# Reading a minibinder's interface with a KTSC domain, one variant at a time

The target is a KTSC domain-containing protein: MERKSVKSSKVKSIGYDEDTCILEVEFNNSSIYHYHGVPLKLYNRLMNDSSKGRFMKNKIRYKYKNSCIKK

The starting design is a 92-residue minibinder: SEEEARRLIREAARILSRLVRYIERREPGSRKLRDLREVLRFAREMVRKGTARRKSLELSFRLQEFVARHPPKTKEEYYALQSVEDILDRLQ

The site on the target combines aromatic strand residues (Phe27, Tyr33, Tyr35), a helix bearing Arg54, Lys57 and Asn58, and loops carrying Lys10, Asn29, Arg61 and Tyr62. It is rich in both rings and positive charge. The binder meets it with helix 3, helix 4 and the loop between them.

All structures and all shifts in binding here are computed, and none has been checked by measurement. Each variant is built from, and compared with, the working design, meaning the best one so far. Substitutions are always in the binder.

## 1. What do p.Gln64Val and p.Asp89Tyr do together?

Computed binding goes down sharply, and the variant has no reliable docked position. In the starting design, Gln64 on helix 3 lies against the target's Phe27, Tyr33 and Arg61, hydrogen bonding to the arginine. Asp89 on helix 4 forms salt bridges with target Lys10 and Lys57. Valine shortens one side chain and tyrosine removes the other's charge, so either could be responsible.

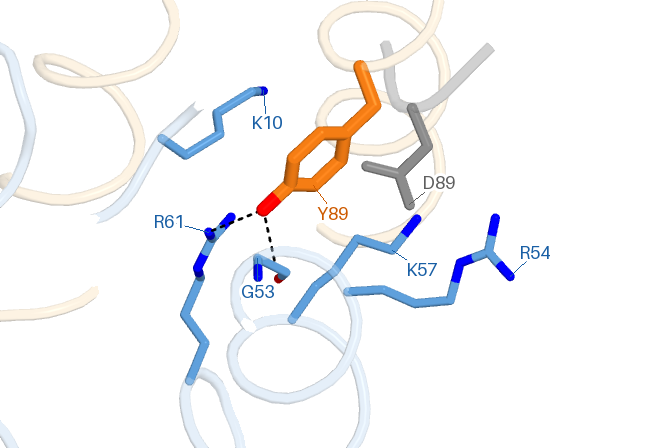
The p.Asp89Tyr substitution near target Lys10, Arg54, Lys57 and Arg61, with the old side chain gray, the new one orange and target residues blue. Here and below, any dashes link polar atoms that lie close in one sampled model; a bond that most other predictions lack is treated as absent in the text.

## 2. How does p.Gln64Asp fare?

Here too, computed binding drops steeply, leaving no trustworthy pose. An acid might seem a natural partner for the target's Arg61, but aspartate is shorter than glutamine and would bring a charge close to the target's Phe27 and Tyr33. Reach and tolerance of a greasy neighborhood may matter more than charge pairing.

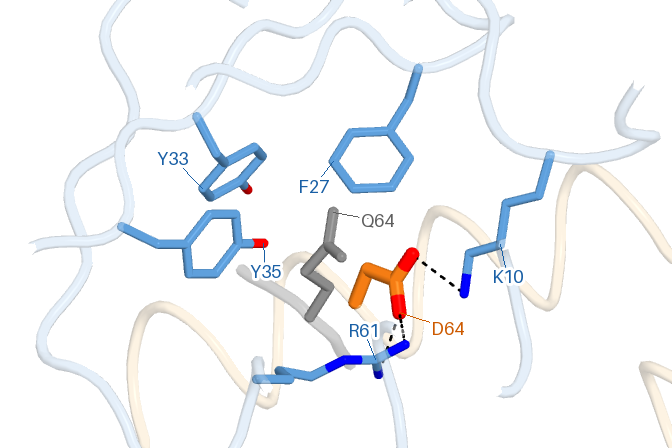
The p.Gln64Asp substitution beside target Phe27, Tyr33 and Arg61.

## 3. What happens with p.Ala68Gln?

Computed binding goes up by a large margin, and this variant becomes the working design. Ala68, on helix 3, touches only the target's Tyr33. Glutamine keeps that contact and extends to Tyr35, Arg61 and Asn66, with a hydrogen bond to Tyr35 and a backbone hydrogen bond to Asn66. It appears to fill space that alanine leaves empty.

Nearby, binder Ser60 gains a hydrogen bond to target Lys10 and binder Val67 meets Arg61, while binder Gln64 loses touch with Tyr33.

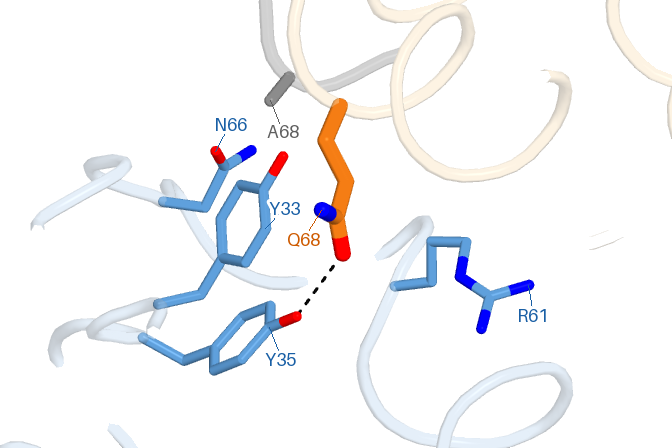
The p.Ala68Gln substitution among target Tyr33, Tyr35, Arg61 and Asn66.

## 4. Does p.Asp86Glu make a difference?

It does: computed binding goes far down. Position 86, on helix 4, forms a salt bridge with the target's Lys57 whichever acid is present, and binder Asp89 even picks up a bridge to target Lys10 in this model. These contacts do not account for the loss.

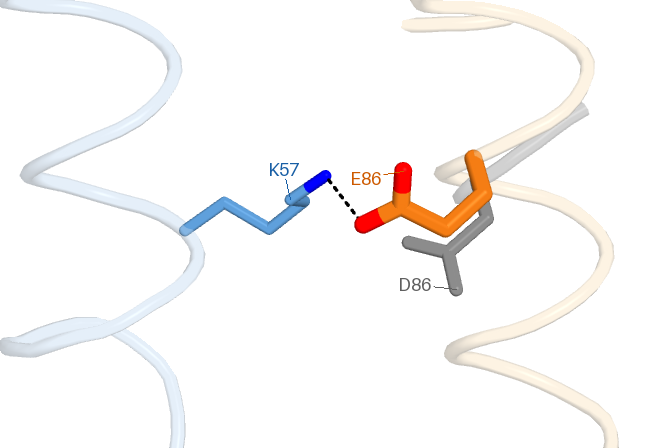
The p.Asp86Glu substitution next to target Lys57.

## 5. What comes of p.Pro72Met?

The result is a large fall in computed binding, with no dependable placement on the target. Pro72 sits in the loop between helices 3 and 4 and rests against the target's Tyr62. Proline both stiffens a backbone and fits well against aromatic rings, and flexible methionine plausibly gives up both advantages.

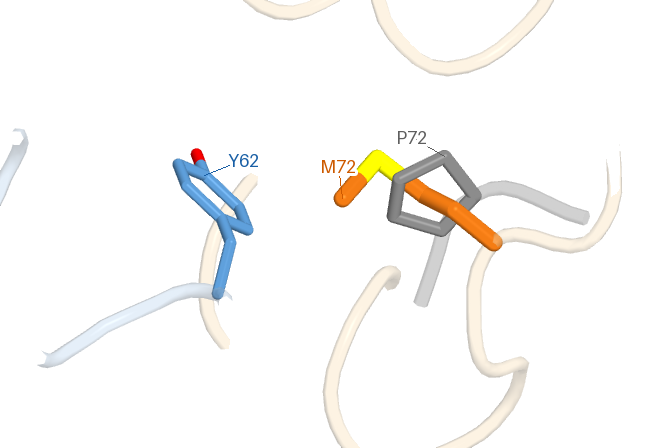
The p.Pro72Met substitution next to target Tyr62.

## 6. How do p.Phe61Arg and p.Tyr78Phe work as a pair?

Together they send computed binding far down, and the docking becomes uncertain. In the working design, Phe61 on helix 3 lies against target Lys10, Phe27 and Asn29, while Tyr78 on helix 4 touches target Tyr62. Arginine would put a positive charge beside a lysine, which looks more disruptive than removing a hydroxyl at 78, but this variant cannot separate the two.

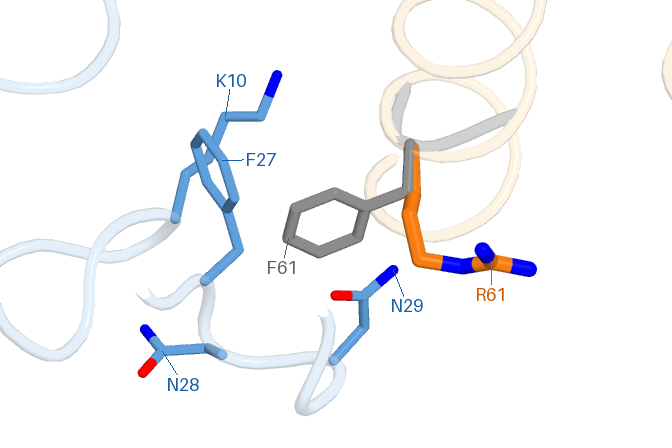
The p.Phe61Arg substitution, laid onto the earlier design's pose, near target Lys10, Phe27, Asn28 and Asn29.

## 7. What is the effect of p.Phe61Gln?

Computed binding again goes down heavily, without a credible pose. Glutamine is uncharged and is the only substitution, so a loss at this position needs no charge repulsion. More likely, the broad nonpolar face that Phe61 offers the target's Phe27 is hard to replace.

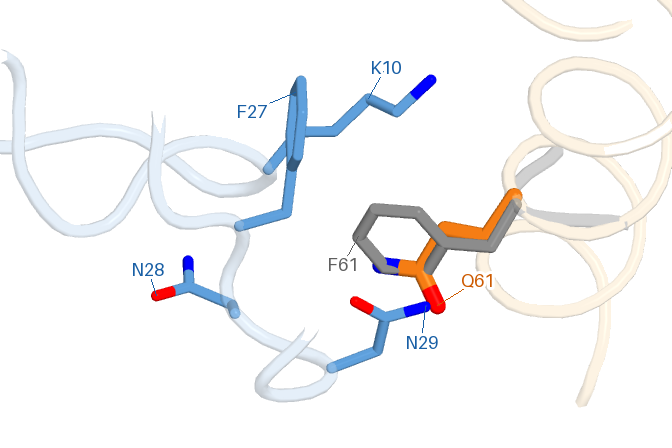
The p.Phe61Gln substitution, laid onto the earlier design's pose, near target Lys10, Phe27, Asn28 and Asn29.

## 8. Where do p.Pro71Arg and p.Gln82Tyr lead?

They take computed binding up, and both enter the working design. Pro71, in the connecting loop, has no lasting contact with the target, whereas arginine hydrogen bonds to the backbone of target Arg61, Tyr62 and Tyr64. Backbone carbonyls can welcome an arginine even on a positively charged surface.

On helix 4, Gln82 touches only the target's Tyr62. Tyrosine keeps that contact, lies along Lys57 and hydrogen bonds to Asn58. Both substitutions add plausible interactions, so the credit cannot go to either alone.

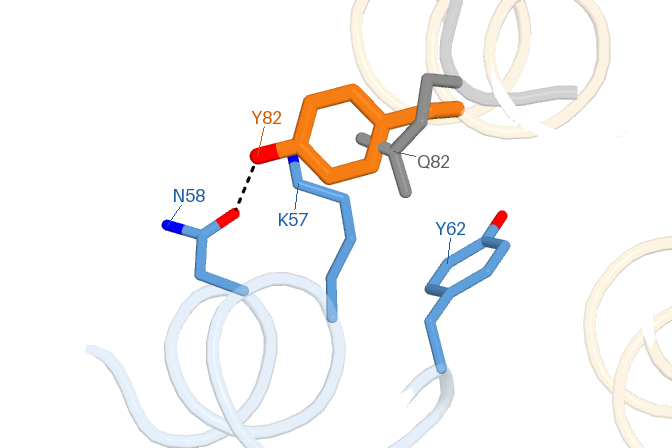
The p.Gln82Tyr substitution among target Lys57, Asn58 and Tyr62.

## 9. What about p.Phe61Val with p.Asp86Glu?

This pair brings computed binding down a long way, and no convincing complex emerges. Phe61 now covers target Asn28 as well as Lys10, Phe27 and Asn29, and valine, though nonpolar, is probably too small to span them. However, glutamate at 86, opposite target Lys57, was costly alone in variant 4, so the cause remains ambiguous.

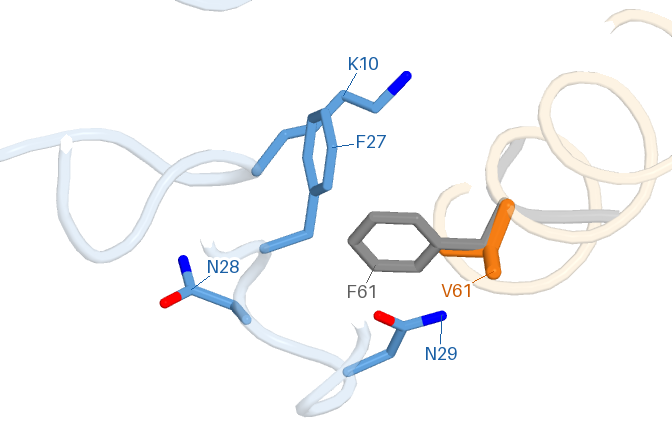
The p.Phe61Val substitution, laid onto the earlier design's pose, near target Lys10, Phe27, Asn28 and Asn29.

## 10. How does the design respond to p.Phe61Asp?

A steep drop in computed binding follows, and the binder's position is unresolved. Aspartate could in principle pair with the target's Lys10, but it offers little surface to Phe27 and is costly to take out of water. A nearby opposite charge seems to be no replacement for the ring.

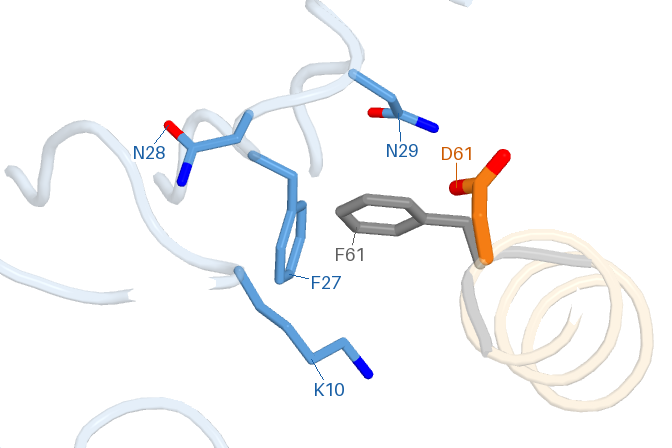
The p.Phe61Asp substitution, laid onto the earlier design's pose, near target Lys10, Phe27, Asn28 and Asn29.

## 11. Does p.Glu85Asp change anything?

Yes, computed binding goes down markedly. Glu85, on helix 4, lies against target Lys57 and Tyr62, forms a salt bridge with Arg61 and hydrogen bonds to Tyr62. Aspartate retains all of this except the close packing with Tyr62. The missing methylene may matter for both covering the ring and reaching the polar partners comfortably, though the visible change is small for such a loss.

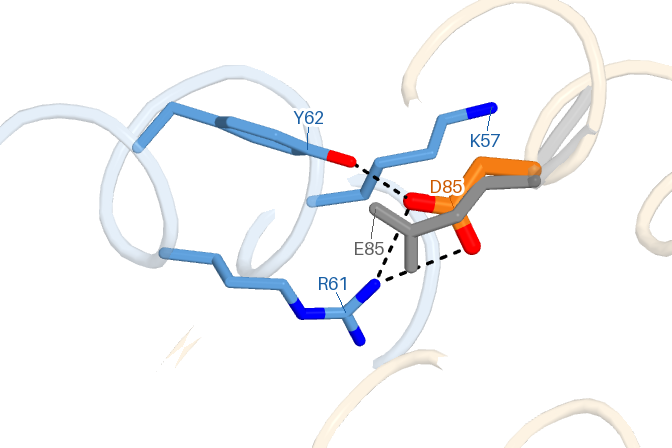
The p.Glu85Asp substitution among target Lys57, Arg61 and Tyr62.

## 12. What does p.Gln68Leu do?

With leucine, computed binding goes far down. It touches the same target residues as glutamine (Tyr33, Tyr35, Arg61 and Asn66) and preserves the backbone hydrogen bond to Asn66, but it cannot hydrogen bond to Tyr35. Binder Tyr82 also loses its packing against target Tyr62. Filling the space is apparently not enough, and glutamine's polar tip seems to count.

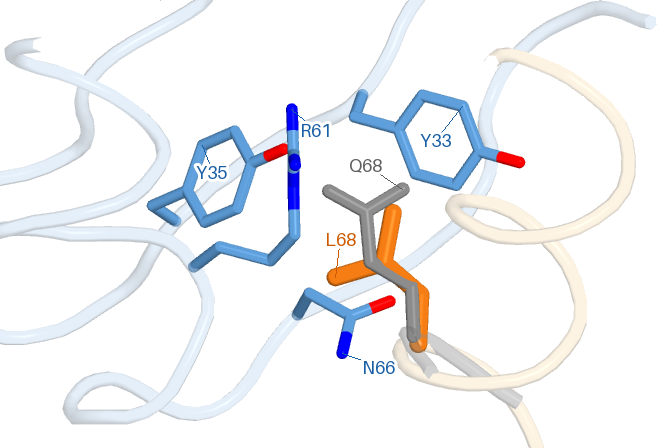
The p.Gln68Leu substitution among target Tyr33, Tyr35, Arg61 and Asn66.

## 13. How does p.Gln64Met turn out?

Computed binding goes up, and methionine joins the working design. By now Gln64 hydrogen bonds to target Lys10 and Arg61 and lies against Phe27 and Arg61. Methionine keeps the packing without those hydrogen bonds. Meanwhile, target Lys10 loses its bond to binder Ser60 and gains a salt bridge with binder Asp89.

Set beside the shorter aspartate and valine (the latter tried only in a pair), this suggests that position 64 favors a long, uncharged side chain over polar bonding.

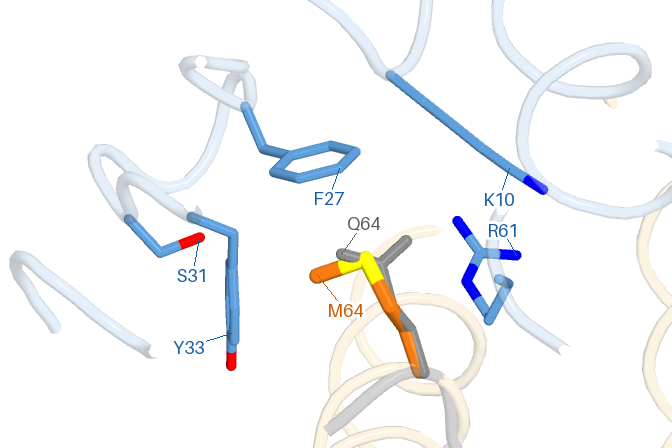
The p.Gln64Met substitution near target Lys10, Phe27, Tyr33 and Arg61.

## 14. What follows from p.Phe61Asn?

Computed binding falls sharply, and the model finds no reliable pose. Asparagine could in principle hydrogen bond with the target's Asn28 or Asn29, but it cannot cover the patch from Lys10 to Phe27 as phenylalanine does. Every replacement tried here removes the aromatic ring, the likeliest common explanation.

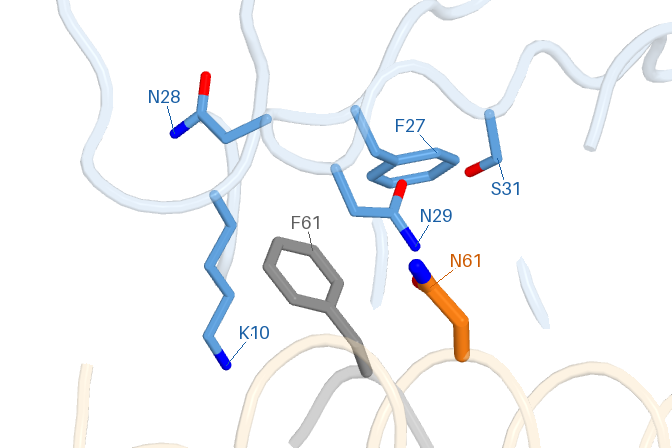
The p.Phe61Asn substitution near target Lys10, Phe27, Asn28 and Asn29.

## 15. What do p.Glu65Arg and p.Gln68Met do in combination?

Computed binding goes down, though less severely than with the earlier losses. Glu65, on helix 3, hydrogen bonds to target Asn29, while arginine merely grazes Tyr33. Methionine at 68 still meets target Tyr33, Tyr35 and Asn66, but gives up glutamine's hydrogen bond to Tyr35 and all contact with Arg61.

Elsewhere, binder Arg71 loses its bond to the backbone of target Tyr62, and binder Asp89 loses packing and a backbone hydrogen bond with target Arg54. The result fits a preference for a polar tip at 68, although either substitution may contribute.

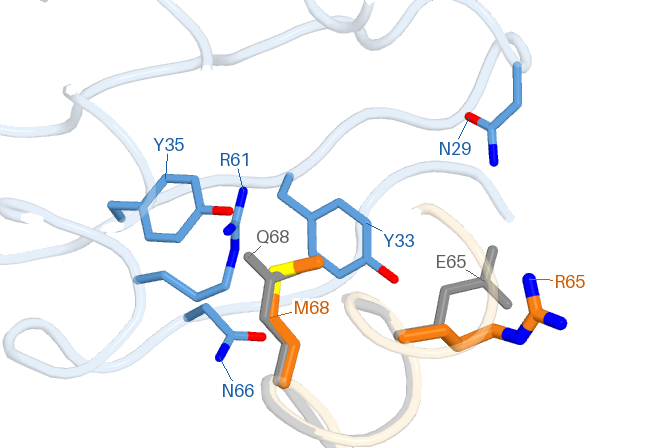
The p.Glu65Arg and p.Gln68Met substitutions near target Asn29, Tyr33, Tyr35, Arg61 and Asn66.

## 16. What happens with p.Glu85Phe?

There is a large drop in computed binding, and no well-defined complex. Phenylalanine can supply neither Glu85's salt bridge to target Arg61 nor its hydrogen bond to Tyr62, and its bulk may crowd them. Together with the aspartate result, this suggests that both charge and length matter here.

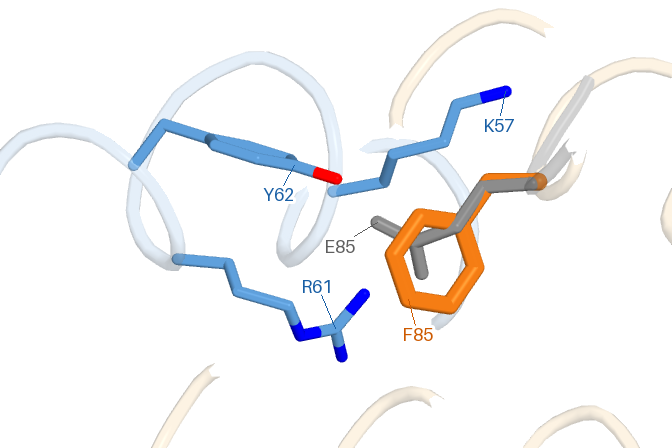
The p.Glu85Phe substitution, laid onto the earlier design's pose, near target Lys57, Arg61 and Tyr62.

## 17. How does p.Asp86Glu behave in the present working design?

Computed binding stays about level, so Asp86 is kept. Either acid again forms a salt bridge with target Lys57. The same substitution was very costly in variant 4, before Met64, Arg71 and Tyr82 arrived. The newer interface may be more forgiving, but the contacts do not explain the difference.

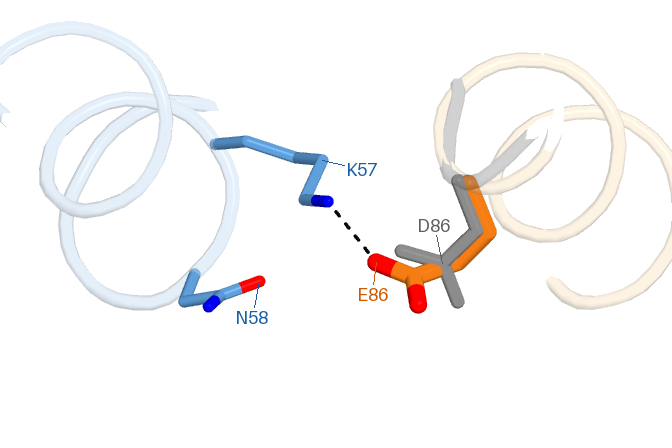
The p.Asp86Glu substitution near target Lys57 and Asn58.

## The resulting design and what the target asks for

The best design overall is variant 13: SEEEARRLIREAARILSRLVRYIERREPGSRKLRDLREVLRFAREMVRKGTARRKSLELSFRLMEFVQRHRPKTKEEYYALYSVEDILDRLQ

It carries p.Gln64Met, p.Ala68Gln, p.Pro71Arg and p.Gln82Tyr. Its computed binding is far above that of the starting design, and its interface is predicted with confidence.

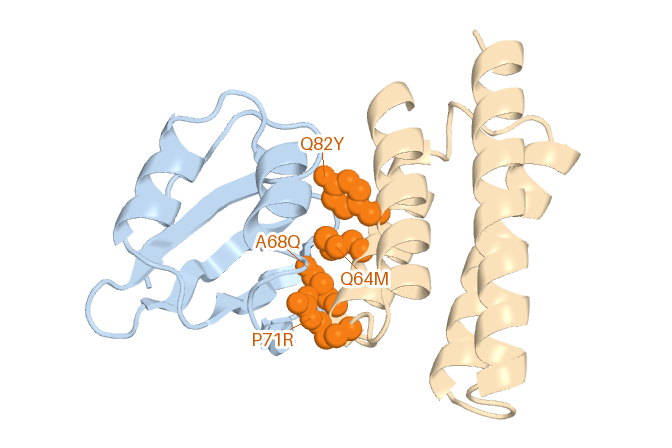
The whole final complex, with the target pale blue, the binder pale orange and side chains that differ from the start shown as orange spheres.

On helix 3, the predictions favor phenylalanine at 61 and a long, uncharged methionine at 64, both against the target's Phe27. At 68 they favor glutamine, which reaches across target Tyr33 and hydrogen bonds to Tyr35 and Arg61.

Around the target's Tyr62, they favor binder Pro72 and the full length and charge of Glu85. Binder Arg71 and Tyr82 are favored as a pair, one bonding to target backbone and the other reaching Lys57 and Asn58. Acids at binder positions 86 and 89 complement target Lys57, with Asp89 also engaging Lys10 and Arg54, although neither charge was removed on its own.

The predictions argue against losing the ring at 61, putting a short acid at 64, removing the polar tip at 68, swapping Pro72 for a flexible residue, and shortening or neutralizing Glu85. Although this site is positively charged, they favor acids only where these fit, with nonpolar surface kept against the target's aromatic rings.